Engineering a Minibinder Against HpaR

The starting design is a 63-residue minibinder whose three helices lie against a helical surface of HpaR, the homoprotocatechuate degradation operon regulator from Rhodopseudomonas. All structures and effects on binding described here are computed estimates, untested by experiment.

Target sequence: MRKNSPPSLRAKRSNPAARPKSGLLRDAPRKGGDVRGESKPPMREFSRSLPMLLLRGREAVMRHFRPLLRAHGLSEQQWRILRVLAAAEAIEVTELAERAFLLGPSLSRMLRDLEARKLVTRKLVKDDQRRSTVSITAKGSKLIAAVAPFSEAIYAEITRRTGGDRLAELQDLLRVLEASLIAMPVRHAGSAVDSEAEFRSTRAIQKRPRAKSAAPGGDDE

Starting binder sequence: MSEAFERLFDAWRRLMEAIEKDDVSDDEFERMAAEVDRLFKEARRENGLEVIAQLDERRRRAQ

Predicted complex (target, then binder):
Amino acid sequence: MRKNSPPSLRAKRSNPAARPKSGLLRDAPRKGGDVRGESKPPMREFSRSLPMLLLRGREAVMRHFRPLLRAHGLSEQQWRILRVLAAAEAIEVTELAERAFLLGPSLSRMLRDLEARKLVTRKLVKDDQRRSTVSITAKGSKLIAAVAPFSEAIYAEITRRTGGDRLAELQDLLRVLEASLIAMPVRHAGSAVDSEAEFRSTRAIQKRPRAKSAAPGGDDE
Amino acid sequence: MSEAFERLFDAWRRLMEAIEKDDVSDDEFERMAAEVDRLFKEARRENGLEVIAQLDERRRRAQ
């Protein structure tokens, strides 16, 4: 599961949760403005913001997979865990949480269920009982195999409706986006670069490529 | 419900039970999985997403 990073509103972290759902998305609010008489919006339109486009796109895809996963007794998070484990041998729990995009408490809850169903096994690390590794079982692998023809049919339909070339290009752009943002420094309170405004200023000056840009080639599924 | 779907649902249910019991050989599992794949290809001729949704619906109503 991809954890929702904080909302794109970073100016003060005050996001009124009770904001009315107007459904009226406008280019700009009307206030006193510049020489052309247009008011400047304080922020970009929320529904067209990058985080919302990604969320809406993900939801549009996942709504077709959920009935399949539910028919096979799996949540989306459990499916991610099984798929990550199937691509590797044994994975330490901390690494599994990172690769499956789950918080530690959520992963622990899911692993207890998967282990009780005999879909995964856990082993304590020798000489350190606070660490454990997780592996998929043969039963878990068979469950993945049972899902596979149906999941491939969903992918084929998505490809047909989107266009294969357009879908491949989108996936490439998503990989580039992720790699670029992972390379971007995260600043903390008390540093000179703790806000989006400071981030813009820093990026404009440090537009020198780093040699590490050839490293990312990971699968973002 | 079509006869193609009923054959798919029966084969799929048997496969899921075999996985849950964990009592079939790898060879037997592969034969059962191949049968489900074949029946799904027959049932989904035009819309695999609808077939998948009906599979989910039927399992939920059988609960």
């Amino acid at each position: 599961m991809r954890k929702n990073s904080p909302p794109s509103l970073r100016a003060k972290r005050s996001n009124p949760a009770a904001r009315p759902k107007s459904g009226l998305l406008r280019d700009a609010p009307r206030k006193g403005g510049d020489v052309r008489g247009e008011s400047k919006p304080p922020m970009r339109e929320f529904s067209r913001s990058l985080p919302m486009l990604l969320l809406r796109g993900r939801e549009a895809v996942m709504r077709h997979f959920r009935p399949l996963l539910r028919a096979h007794g799996l949540s989306e998070q459990q499916w991610r865990i099984l798929r990550v484990l199937a691509a590797a041998e044994a994975i330490e729990v901390t690494e599994l949480a990172e690769r499956a995009f789950l918080l530690g408490p959520s992963l622990s809850r899911m692993l207890r269920d998967l282990e009780a169903r005999k879909l995964v096994t856990r082993k304590l690390v020798k000489d350190d009982q606070r660490r454990s590794t997780v592996s998929i079982t043969a039963k878990g692998s068979k469950l993945i195999a049972a899902v596979a023809p149906f999941s491939e049919a969903i992918y084929a339909e998505i490809t047909r409706r989107t266009g294969g070339d357009r879908l491949a290009e989108l996936q490439d752009l998503l990989r580039v986006l992720e790699a670029s943002l992972i390379a971007m420094p995260v600043r903390h309170a008390g540093s000179a670069v703790d806000s989006e405004a400071e981030f813009r200023s820093t990026r404009a000056i440090q537009k020198r490529p780093r040699a590490k840009s050839a490293a990312p080639g990971g699968d973002d599924e | 419900m079509s006869e193609a779907f009923e054959r798919l649902f029966d084969a799929w249910r048997r496969l899921m039970e075999a996985i849950e019991k964990d009592d079939v050989s790898d060879d037997e599992f592969e034969r059962m999985a191949a049968e489900v794949d074949r029946l799904f290809k027959e049932a989904r001729r035009e819309n695999g997403l609808e077939v998948i949704a009906q599979l989910d619906e039927r399992r939920r109503r059988a609960q």

The binder's helices converge on target Phe150, which meets Trp12 from helix 1, Val36 and Phe40 from helix 2, and Ile52 and Leu55 from helix 3. Around this hydrophobic center, binder Glu20, Asp26 and Asp56 form salt bridges with target Lys139, Lys142 and Arg70, respectively. Each variant carries substitutions in the binder and is compared with its parent, the best design so far, called the incumbent.

With p.Asp37Trp + p.Arg44Tyr, the modelled interaction gets much stronger, and this variant becomes the incumbent. On helix 2, Trp37 replaces a carboxylate against target Pro149, while Tyr44 only grazes target Ala153 and Glu157. Binder Phe40 loses contact with Pro149. An aromatic face plausibly suits the nonpolar proline ring better than a charge does, although neither substitution can be credited alone.

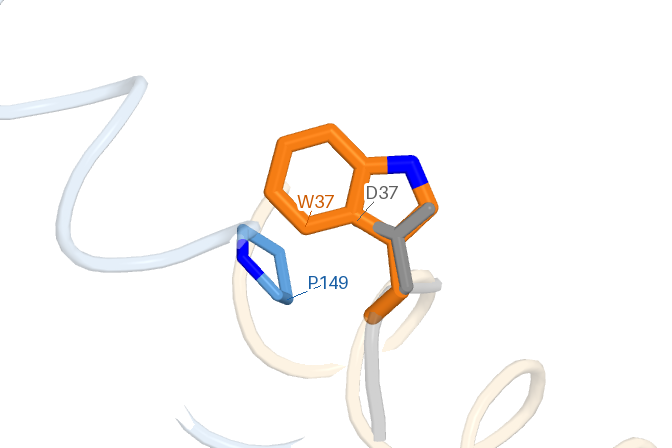
The substitution p.Asp37Trp beside target Pro149, with the old side chain gray, the new one orange and the target blue. In every panel, a dashed line is a polar contact in that particular model; the description keeps to bonds found in a majority of the models.

The variant p.Trp12Ile + p.Trp37Tyr ranks lower and is set aside. Binder Trp12 lies against target Ala71, His72 and Phe150 and hydrogen-bonds to His72, whereas isoleucine reaches only Phe150. Tyr37 still covers target Pro149, so the likelier cost is at position 12, where the smaller side chain cannot hydrogen-bond.

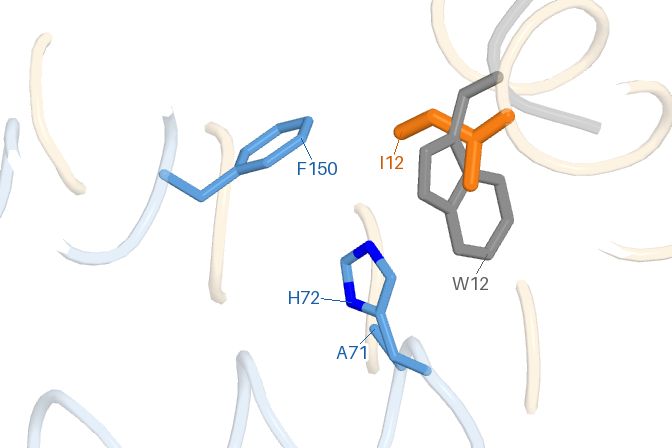
The substitution p.Trp12Ile with target Ala71, His72 and Phe150.

By the model, p.Ile52Tyr + p.Asp56Arg is far less likely to bind, and the incumbent stays. On helix 3, Tyr52 keeps the contacts with target Leu68, Phe150 and Ile154 and adds a hydrogen bond to the Phe150 backbone. Arg56, however, replaces the salt bridge to target Arg70 with a pairing of positive charges. Repulsion there, or crowding by the bulkier tyrosine, could outweigh the new bond.

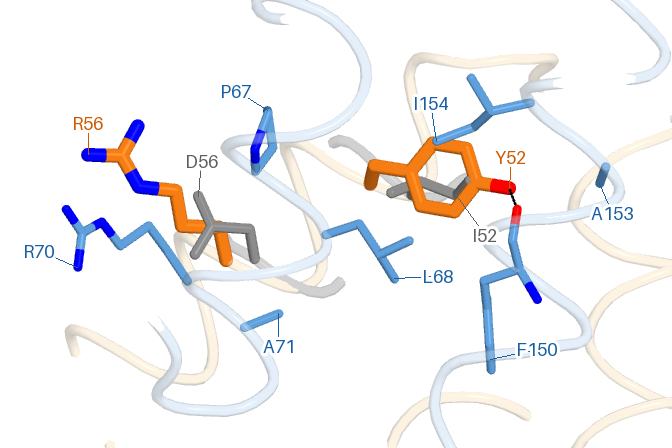
The substitutions p.Ile52Tyr + p.Asp56Arg among target residues including Leu68, Arg70, Phe150 and Ile154.

The pair p.Ala33Asn + p.Arg59Val ranks higher, and both substitutions are carried forward. Binder Ala33 has no steady target contact, but asparagine reaches from helix 2 to hydrogen-bond with the backbone of target Ala145. Val59 gives up arginine's hydrogen bonds to the backbone of target Arg70 and Ala71 while remaining against Ala71. The gain may come from the new bond, from less positive charge near Arg70, or from both.

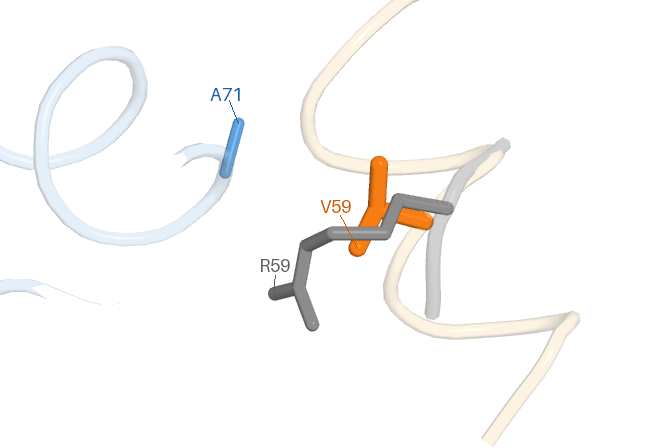
The substitution p.Arg59Val beside target Ala71, with the old binder superimposed on the new pose.

Introducing p.Glu30Tyr + p.Leu49Ile leaves the ranking about level, so the incumbent is retained. Neither residue at binder position 30 steadily engages the target. Ile49 keeps leucine's contacts with target Ala153 and Ile154, though not Glu157, suggesting that a similar aliphatic side chain can serve here.

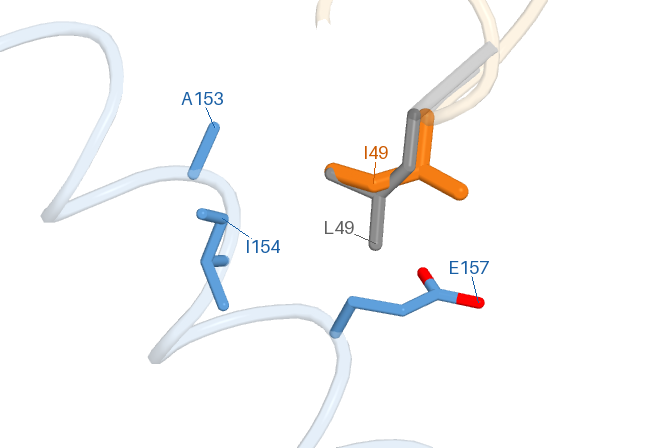
The substitution p.Leu49Ile with target Ala153, Ile154 and Glu157.

With p.Leu49Pro + p.Ile52Leu, the modelled interaction gets weaker, and neither change is kept. Pro49 loses the contacts with target Ala153, Ile154 and Glu157. Leu52 still meets target Phe150 and Ile154 but misses Pro67 and Leu68, which isoleucine reaches. Both changes thin the packing of helix 3, and proline may also disturb its backbone.

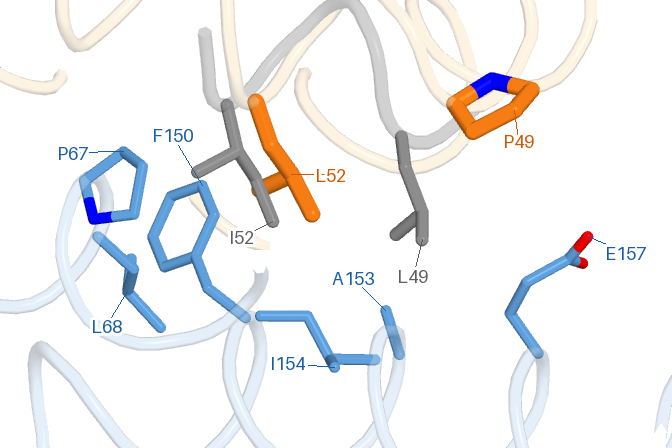
The substitutions p.Leu49Pro + p.Ile52Leu with target Pro67, Leu68, Phe150, Ala153, Ile154 and Glu157.

The combination p.Trp12Ile + p.Met16Asn ranks far lower and is discarded. Ile12 again retains only target Phe150. Binder Met16 rests against target His72, but the shorter, polar asparagine merely brushes Ala71 and His72. Helix 1 thus largely loses its hold on His72, a plausible reason for so large a drop.

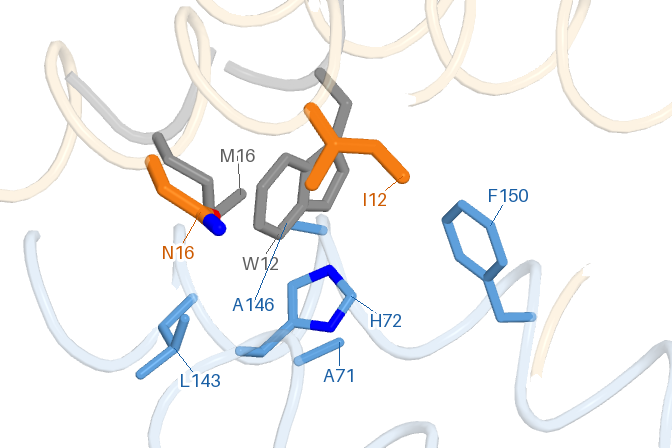
The substitutions p.Trp12Ile + p.Met16Asn near target residues including Ala71, His72 and Phe150.

For p.Phe29Gln + p.Leu49Lys, the modelled interaction is much weaker, leaving the incumbent in place. Gln29 keeps target Lys142 but loses Ala145, and binder Asn33 loses its hydrogen bond to that alanine. Lys49 abandons leucine's contacts and brings a positive charge close to target Arg161. Lost nonpolar packing and repulsion probably both contribute.

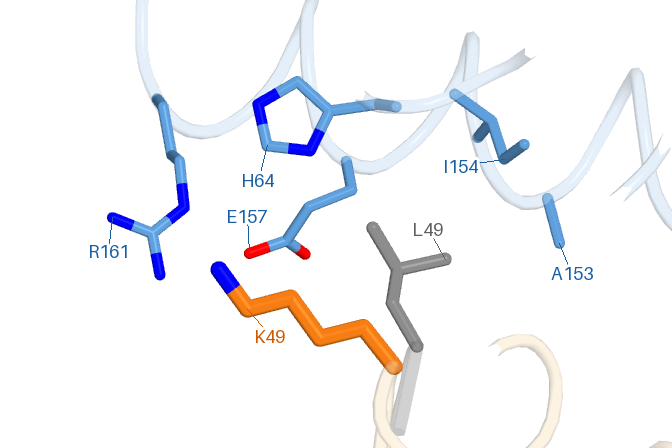
The substitution p.Leu49Lys with target His64, Ala153, Ile154, Glu157 and Arg161.

The variant p.Phe40Trp + p.Leu55Ser is much less likely to bind, by the model, and is dropped. Trp40 adds target Pro149 to the existing contacts with Phe150 and Ala153. Small, polar Ser55 loses target Phe150 and scarcely reaches Ala71. The binder also shifts on the target, and its Asn33 hydrogen bond disappears. Adding bulk on one side of Phe150 while removing it on another may unsettle the fit.

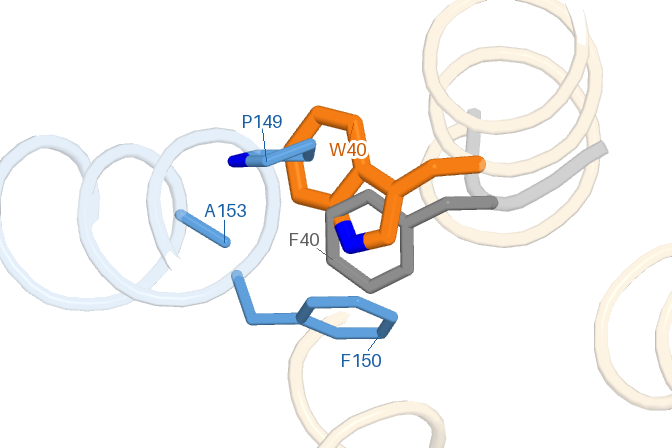
The substitution p.Phe40Trp with target Pro149, Phe150 and Ala153.

With p.Trp12Tyr + p.Trp37Tyr, the modelled interaction is essentially unchanged, and the incumbent stands. Unlike isoleucine, Tyr12 preserves contact with target His72 and Phe150 and the hydrogen bond to His72, and it also bonds to the Ala71 backbone. Tyr37 remains against target Pro149. Because this substitution also accompanied Ile12 earlier, the result points to position 12 as the source of that loss, although the parent designs differ.

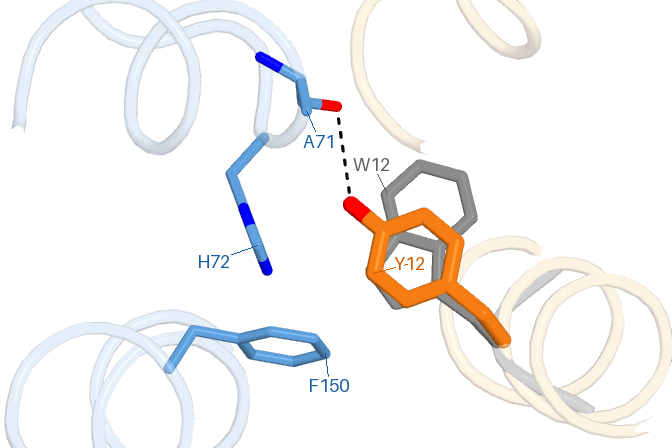
The substitution p.Trp12Tyr with target Ala71, His72 and Phe150.

The pair p.Phe29Ile + p.Tyr44Pro ranks lower and is not adopted. Ile29 touches target Lys142 but not Ala145, and the hydrogen bond from binder Asn33 is again lost. Pro44 gives up the contact that tyrosine makes with target Ala153 in the incumbent. Lacking a backbone amide hydrogen, proline may also destabilize helix 2.

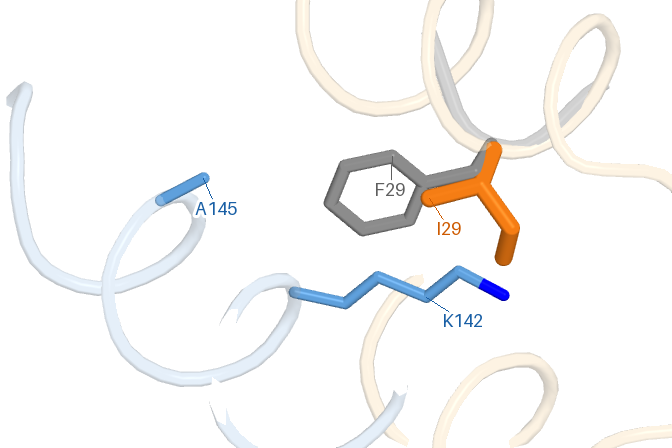
The substitution p.Phe29Ile with target Lys142 and Ala145.

Making p.Phe29Asn + p.Leu55Phe weakens the modelled interaction, so the incumbent continues. Asn29 fails to reach target Ala145, and Phe55 keeps target Phe150 but loses Ala71. Binder Val36 also parts from Phe150. Every replacement of Phe29 so far forfeits Ala145, which suggests that the ring's reach matters, though each comes with a second substitution.

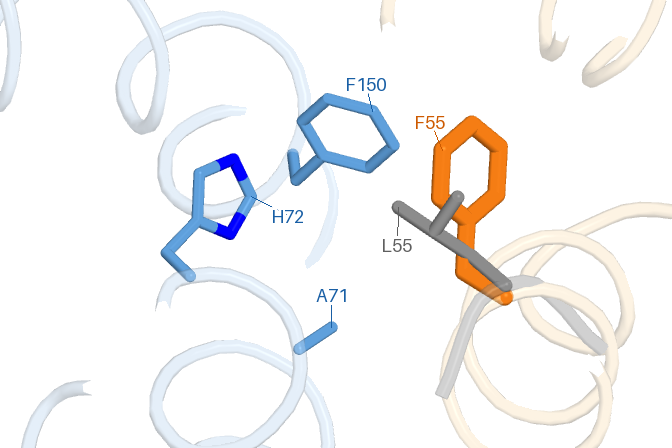
The substitution p.Leu55Phe with target Ala71, His72 and Phe150.

By the model, p.Glu20Val + p.Arg60His is about as likely to bind as the incumbent, which is kept. Val20 preserves the backbone hydrogen bond to target Lys139 but cannot form the salt bridge. His60 settles against target Arg70, removing a close approach of like charges. These effects may cancel, or both may be small.

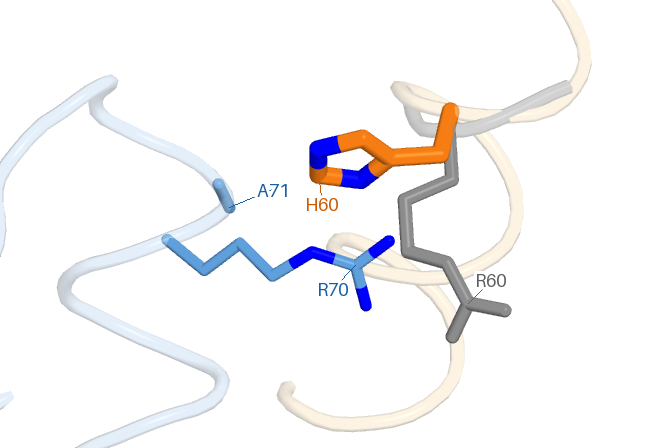
The substitution p.Arg60His with target Arg70 and Ala71.

The variant p.Asn33Tyr + p.Trp37His ranks about the same and is not carried forward. Tyr33 exchanges the hydrogen bond to target Ala145 for packing against Ala145 and Pro149, while His37 keeps a ring on Pro149. The added packing may compensate for the lost bond.

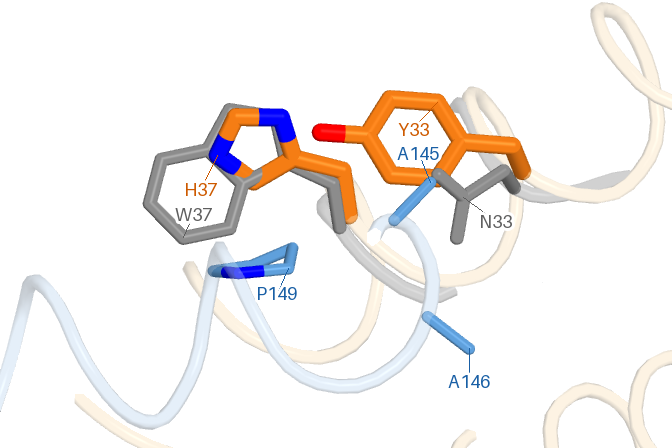
The substitutions p.Asn33Tyr + p.Trp37His with target Ala145, Ala146 and Pro149.

With p.Met16Leu + p.Ile19Trp, the ranking hardly moves, and the incumbent remains. Leu16 maintains contact with target His72. Where Ile19 meets only target Lys142, tryptophan also reaches Leu119, Lys139 and Leu143 and hydrogen-bonds to the Lys139 backbone. However, binder Asp22, Val24 and Phe29 lose contacts nearby, so the larger ring may gain at its neighbors' expense.

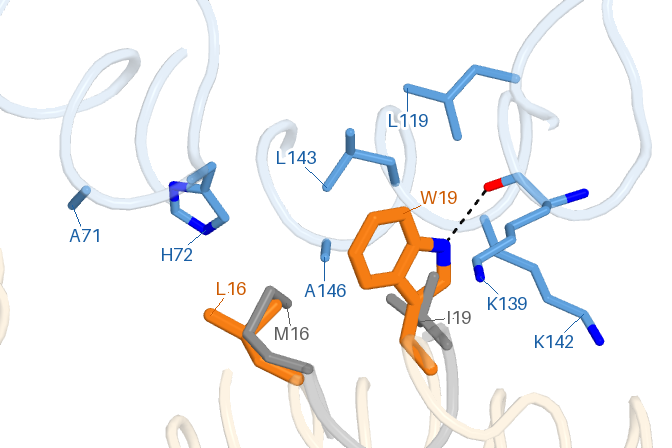
The substitutions p.Met16Leu + p.Ile19Trp among target residues including His72, Leu119, Lys139, Lys142 and Leu143.

The best design overall carries p.Ala33Asn + p.Asp37Trp + p.Arg44Tyr + p.Arg59Val. It ranks far higher than the starting design, and its interface is predicted with confidence.

Final binder sequence: MSEAFERLFDAWRRLMEAIEKDDVSDDEFERMNAEVWRLFKEAYRENGLEVIAQLDERVRRAQ

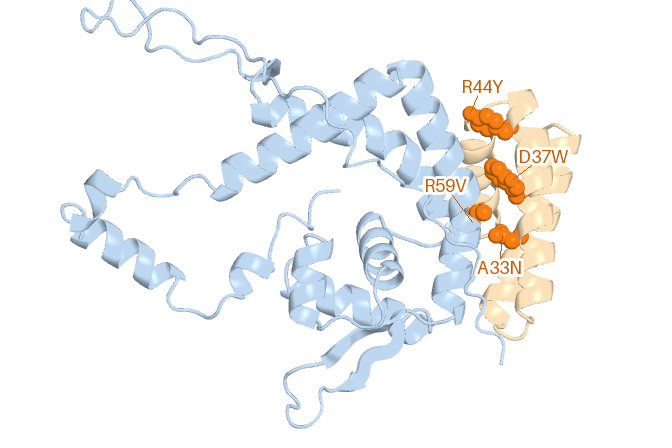
The final complex, with the target pale blue, the binder pale orange and side chains that differ from the start as orange spheres.

The predictions favor a closely fitted hydrophobic center around target Phe150, built from binder Trp12, Val36, Phe40, Ile52 and Leu55. Position 12 does best with an aromatic residue that hydrogen-bonds to target His72, either tryptophan or tyrosine, supported by methionine or leucine at 16. Along helix 2, they favor Phe29 against target Lys142 and Ala145, asparagine or tyrosine at 33, a ring at 37 over target Pro149, and Tyr44 beside target Ala153. On helix 3, they favor leucine or isoleucine at 49, Asp56 paired with target Arg70, and Val59 against target Ala71.

Because the substitutions come in pairs, these individual preferences remain inferences. The lower-ranked variants suggest avoiding new positive charges near target Arg70 or Arg161, proline at binder positions 44 and 49, and smaller polar replacements for binder Met16, Phe29 or Leu55. Above all, the predictions favor extending the interface along target Ala145, Pro149 and Ala153 while preserving the packing around His72 and Phe150.